# A nanobody against a PqqD family protein

The target is a PqqD family protein from an Alphaproteobacteria bacterium, and the binder is a 124-residue nanobody. All structures here are models, and every effect on binding is computed rather than measured. Numbering runs sequentially along each chain, without an antibody scheme.

Target: MALLRRNPDMTVTTLEDGTFVVDPSTQAIFYLDTLAGGVWTALAEPMSAADLEALLLDAFPDRPRDTIIADLTALLRSMTERGLLLTSSD

Starting nanobody: QVQLQESGGGLVQAGGSLRLSCTVSGRTSSISTVGWFRQAAGKGREFVAAMILRNGSAYHTDSVKGRFTISKDSAKNTMYLQMNSLKPEDTAVYYCAHSDGGMIATSAEDYDNWGQGTQVTVSS

The starting design lays CDR3 along a target strand, with I104 and T106 making backbone hydrogen bonds to target Y31 and I29. Binder M103 sits among target F30, L32, M79 and L84, while S99, G101 and D110 hydrogen-bond to the helix carrying target S78 and R82. From CDR2, I52, R54 and N55 gather around target D33, and Y59 rests on target F20 and Y31. CDR1 reaches target D71 and A74 through S30 and I31.

Each mutant is built on, and compared with, the incumbent, the best design up to that point.

## 1. A105P/D110N

With A105P/D110N, the binder is expected to bind about as tightly, so the incumbent stays. In CDR3, proline keeps alanine's contact with target F30. N110 only grazes F30 and R82, losing the aspartate's backbone hydrogen bond to R82. That bond seems dispensable here, unless the proline compensates.

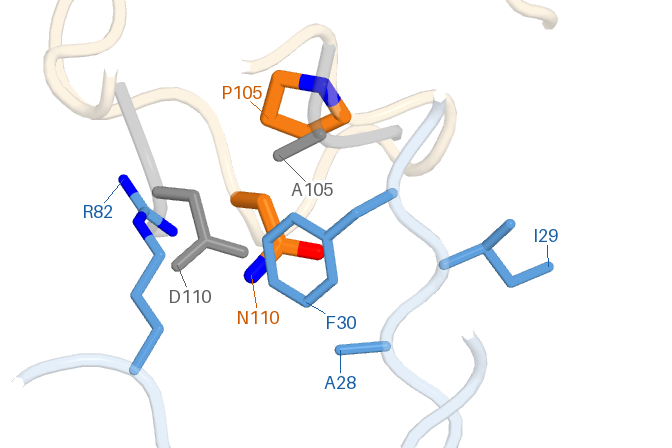
A105P/D110N near target A28, I29, F30 and R82, with old side chains gray, new ones orange and target residues blue. In every panel, a dashed line is a polar contact in that particular model; the description keeps to bonds found in a majority of the models.

## 2. Y59R

Relative to the incumbent, Y59R leaves the predicted association essentially unaltered and is not kept. The CDR2 arginine still lies against target F20 and Y31 and adds a salt bridge to D17, while binder D100 gains a backbone hydrogen bond to target S78. The new charge pair may merely repay the cost of desolvation and the lost ring.

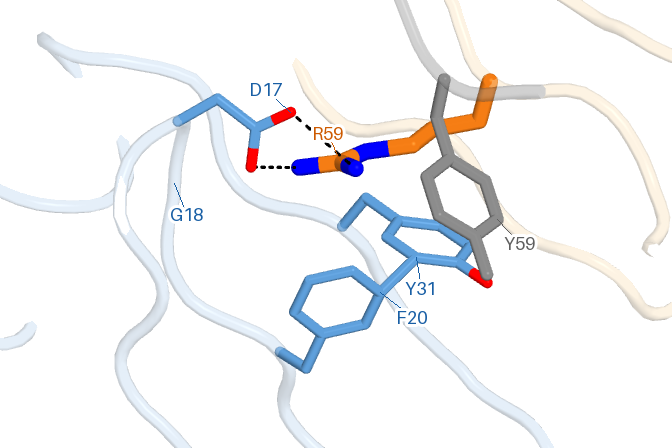
Y59R with target D17, F20 and Y31.

## 3. S30G/Y59R

If S30G/Y59R is made, binding is likely to be comparable, and the incumbent stands. R59 again pairs with target D17, now resting on F20 but not Y31. Glycine gives up the CDR1 hydrogen bond to target D71. Since Y59R alone is also neutral, that bond appears to be worth little.

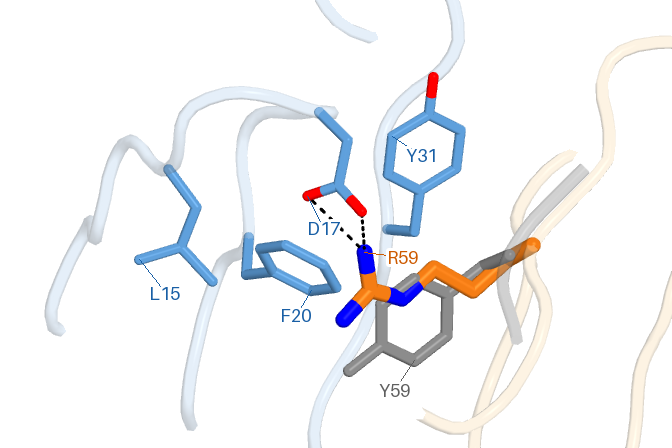
Y59R with target L15, D17, F20 and Y31.

## 4. G102R/I104Q

The predicted affinity of G102R/I104Q comes out far behind, and the mutant is dropped. In the incumbent, G102 skims target D33, A36 and L75, and I104 lies on target Y31. The mutant cannot be placed reliably, so its contacts are unknown. Arginine may not fit where glycine did, and glutamine is a less hydrophobic partner for the ring.

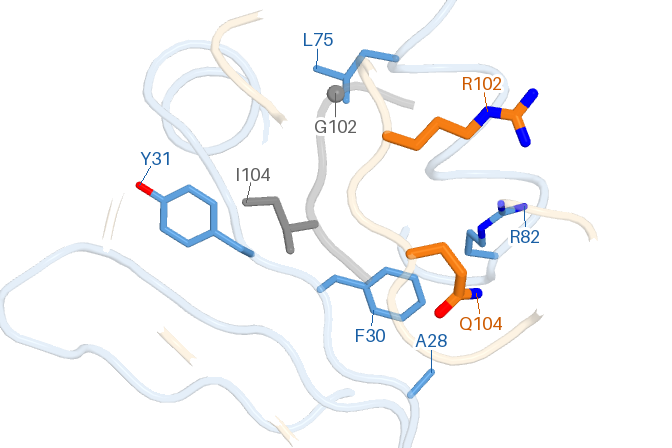
G102R/I104Q near target F30, Y31, L75 and R82.

## 5. G102K/T106D

For G102K/T106D, binding is expected to fall far below the incumbent's, and this mutant is dropped too. Again there is no trustworthy model of the complex. A long, charged residue at 102 is common to both mutants, which suggests crowding near target L75. But aspartate at 106, where the binder pairs with target I29, could also contribute.

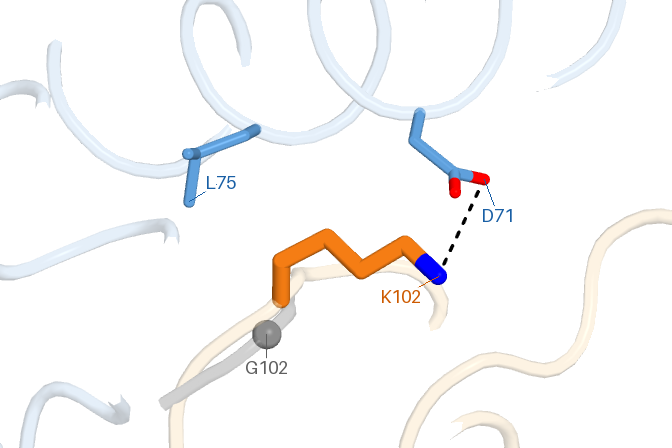
G102K near target D71 and L75.

## 6. S57R/G101Y

With S57R/G101Y, the binder is expected to bind less tightly, so neither is kept. S57 in CDR2 only brushes target Y31 and D33, while G101 hydrogen-bonds through its backbone to target S78. The mutant's placement is uncertain, and the contacts cannot tell us which substitution is responsible.

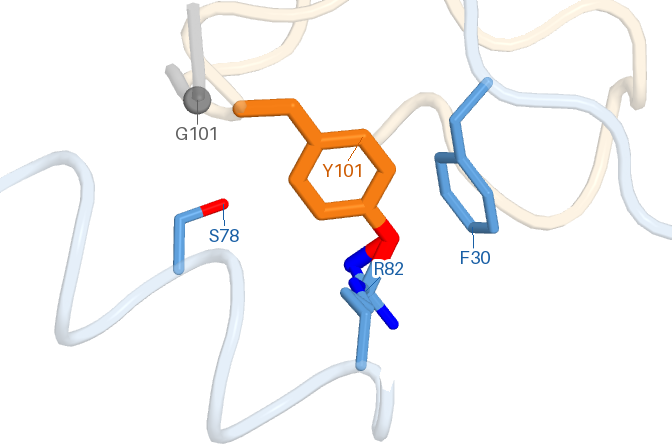
G101Y near target F30, S78 and R82.

## 7. I31L/M103F

I31L/M103F greatly strengthens the predicted association and becomes the incumbent. F103 keeps methionine's contacts with target F30, L32, M79 and L84 and extends them to S78 and R82. A broad, rigid ring plausibly fills this largely hydrophobic pocket between strand and helix better than a flexible chain.

In CDR1, L31 reaches target L75 as well as A74. Binder D110 settles against target R82, while S99 loses its hydrogen bond to that arginine. This mutant alone cannot divide the credit between the two mutations.

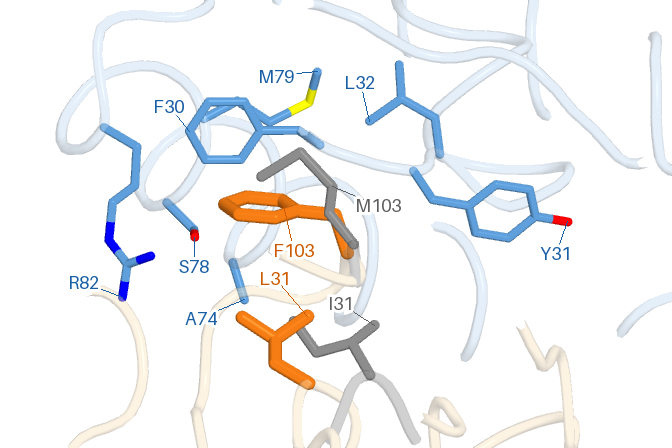
I31L/M103F with target F30, L32, A74, S78, M79 and R82.

## 8. L31I/R54Y

If L31I/R54Y is made, binding is likely to be much poorer, so the incumbent stays. The restored I31 touches target D71 and A74 but leaves L75. Y54 still hydrogen-bonds to target D33, but a neutral hydroxyl cannot replace the arginine's salt bridge. I suspect the lost charge pair, though both mutations remain candidates.

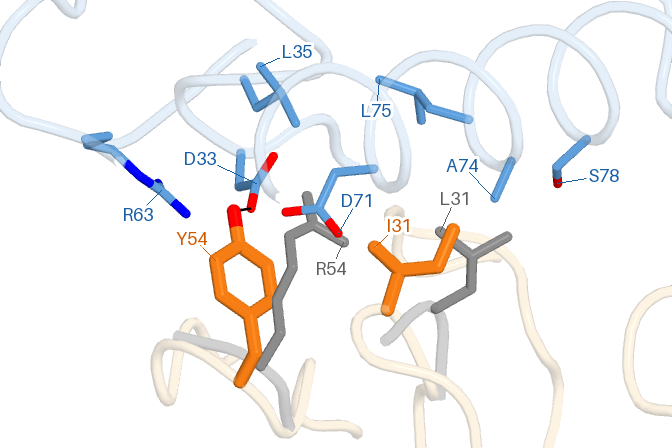
L31I/R54Y with target D33, L35, D71, A74 and L75.

## 9. F103G/S107M

The predicted affinity of F103G/S107M falls far behind, and it is discarded. No reliable arrangement of the complex emerges. S107 has only a glancing contact with target A28 to lose, whereas glycine at 103 removes the whole ring from among target F30, L32, M79 and L84. The emptied pocket is the likelier cause.

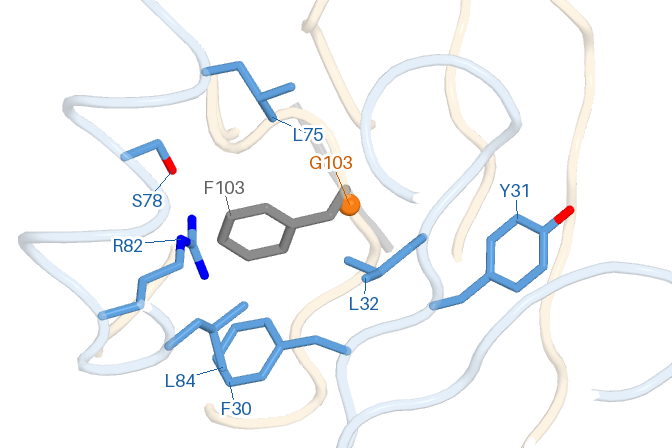
F103G with target F30, L32, S78, R82 and L84.

## 10. I52V/I104V

For I52V/I104V, binding is expected to decrease sharply, and the incumbent holds. Each side chain is just one carbon shorter. V52 no longer stays against target D33, although V104 keeps its backbone bond and packing with target Y31. Binder F103 also slips from target S78, and D110 from R82, so the trimming may loosen the seating of CDR3 as a whole.

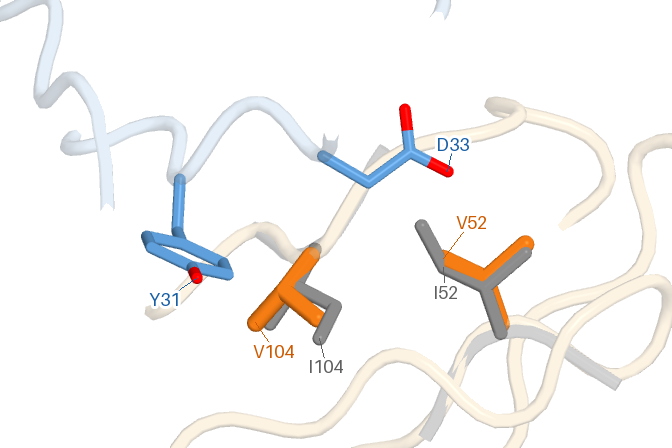
I52V/I104V with target Y31 and D33.

## 11. A105S

With A105S, the binder is expected to bind more tightly, and this becomes the incumbent. Serine lies against target F30 just as alanine did, so the contacts do not explain the gain. A small hydroxyl might help the loop hold its shape along the target strand.

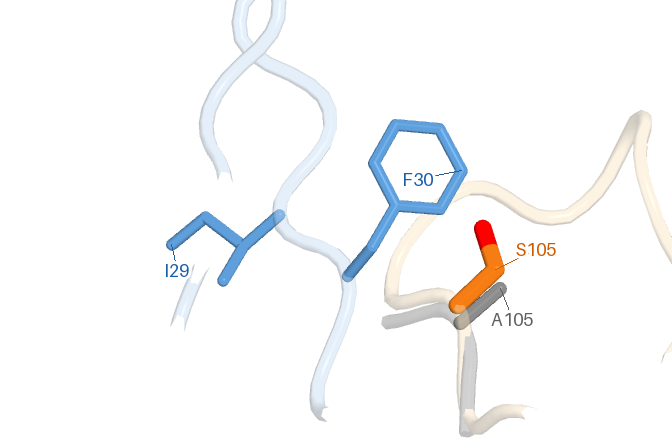
A105S beside target I29 and F30.

## 12. A58Y/S105A

Relative to the incumbent, A58Y/S105A weakens the predicted association and is not kept. Despite its size, Y58 in CDR2 only grazes target Y31, as alanine did. A105 stays on target F30. Undoing the preceding gain could account for the loss without any penalty from the tyrosine.

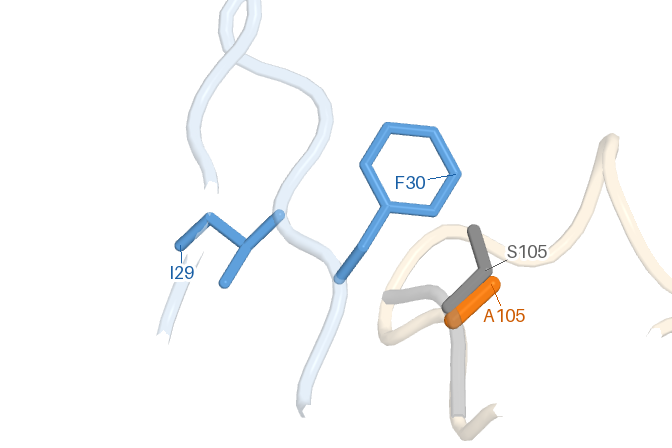
S105A beside target I29 and F30.

## 13. I104L/T106L

If I104L/T106L is made, binding is likely to be much poorer, so the incumbent stands. Both leucines keep the backbone pairing and packing with target Y31 and I29. However, the incumbent's T106 also hydrogen-bonds through its hydroxyl to the I29 backbone, which leucine cannot do. Binder S107 picks up a bond to that backbone and packing with target A28, but F103 loses target L32. The original β-branched residues favor an extended backbone and may seat this stretch better.

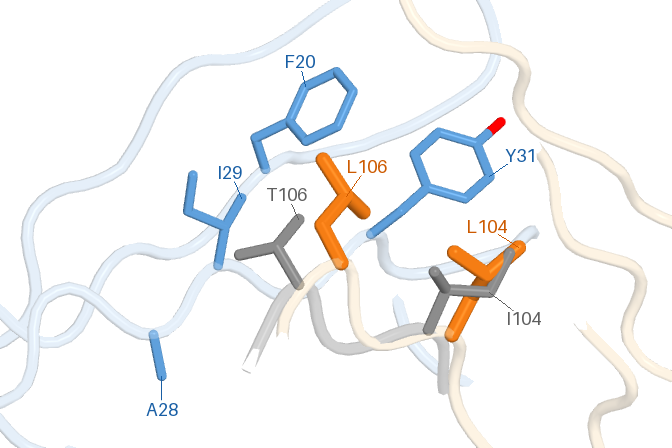
I104L/T106L with target F20, A28, I29 and Y31.

## 14. S105T

The predicted affinity of S105T comes out behind, and serine stays. Threonine also rests on target F30, so the contacts offer no explanation. It keeps the hydroxyl but adds a methyl group, which may be awkward so near the ring.

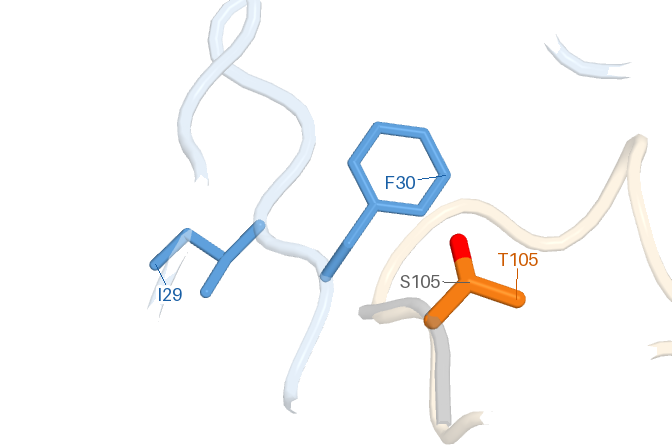
S105T beside target I29 and F30.

## 15. I52H/Y59D

For I52H/Y59D, binding is expected to decrease, and neither is adopted. H52 stays against target D33, but binder N55 loses its hydrogen bond there. D59 keeps target Y31 and loses F20. Unlike tyrosine or arginine, aspartate is probably too short to cover that ring, and it brings negative charge toward target D17. Binder F47 and T106 gain contact with target Y31, while F103 loses target L32.

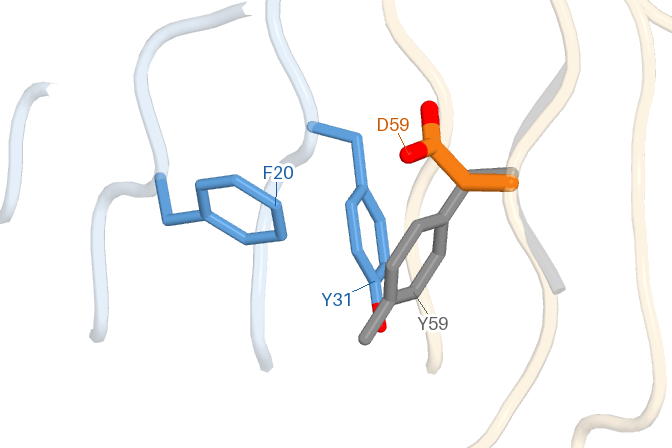
Y59D with target F20 and Y31.

## 16. L31G/S107G

With L31G/S107G, the binder is expected to bind about as tightly, so the incumbent remains. G31 gives up the packing with target A74 and L75, and G107 skims target A28 as serine did. Unless the two changes offset each other, this CDR1 side chain matters little, which points to F103 as the main source of the gain in mutant 7.

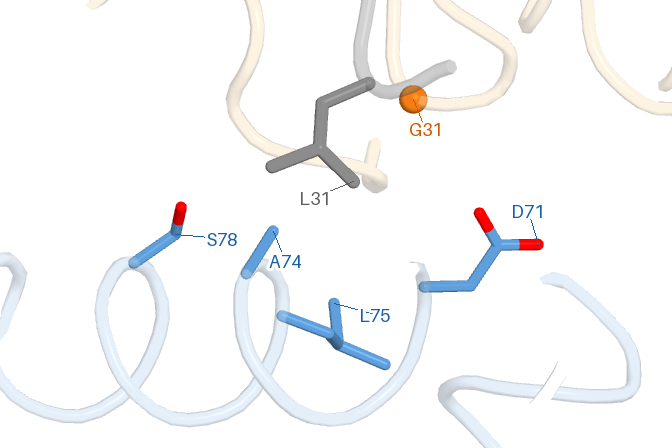
L31G near target D71, A74, L75 and S78.

## 17. G101L/S107E

G101L/S107E strengthens the predicted association and becomes the incumbent. L101 retains the backbone hydrogen bond to target S78, so this position does not require glycine. E107 now lies properly against target A28, presumably through the aliphatic part of its longer side chain. That contact may help, or leucine may stiffen the loop, but the two are not tested separately.

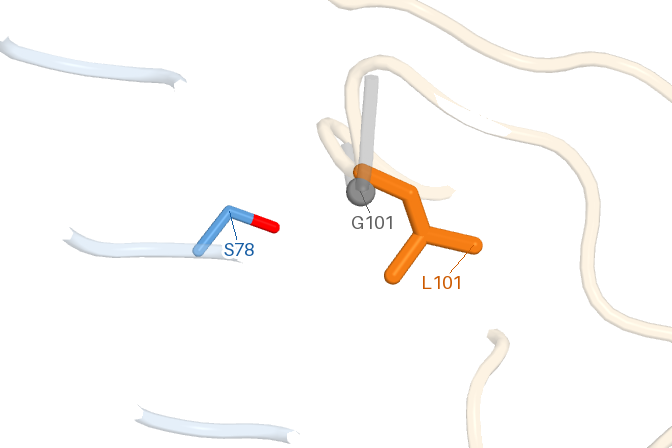
G101L beside target S78.

## 18. L31I

If L31I is made, binding is likely to be comparable, and leucine stays. In this incumbent, L31 rests only on target A74. Isoleucine adds target D71, and binder S99 regains its hydrogen bond to target R82, without a net benefit. Although the background differs, this supports R54Y as the main cause of the loss in mutant 8.

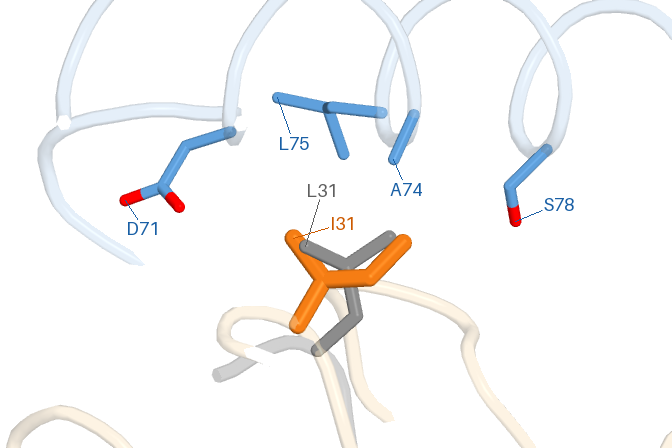
L31I with target D71, A74, L75 and S78.

## The final design

The best design is mutant 17, which carries I31L/G101L/M103F/A105S/S107E and is predicted to bind far better than the start. Its interface is modelled with confidence. Binder D110 now forms a salt bridge with target R82, and R54 rests on target L35 while still pairing with D33.

Final nanobody: QVQLQESGGGLVQAGGSLRLSCTVSGRTSSLSTVGWFRQAAGKGREFVAAMILRNGSAYHTDSVKGRFTISKDSAKNTMYLQMNSLKPEDTAVYYCAHSDLGFISTEAEDYDNWGQGTQVTVSS

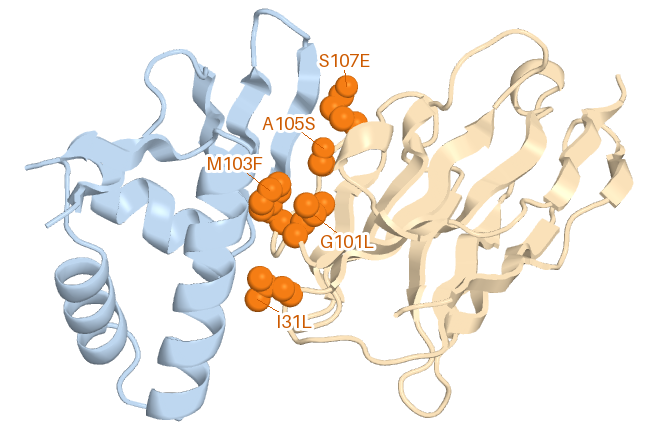
The final complex, with the target pale blue, the binder pale orange and side chains that differ from the start as orange spheres.

## What this target wants

The predictions favor a CDR3 that pairs with the target strand at I29 and Y31 and puts a large hydrophobic residue, best phenylalanine among those tried, at 103 in the pocket lined by target F30, L32, M79 and L84. Along that strand, they favor isoleucine at 104, serine at 105 and threonine at 106, with L101 and E107 together on the flanks.

In CDR2, the models favor I52, N55 and a positive R54 around target D33, with a side chain at 59 long enough to cover target F20. CDR1 positions 30 and 31 appear forgiving.

The predictions argue against threonine at 105 and, on the evidence of double mutants, against long charged residues at 102, emptying the pocket at 103, or removing the charge at 54. Even conservative swaps among 52, 104 and 106 look costly when made in pairs.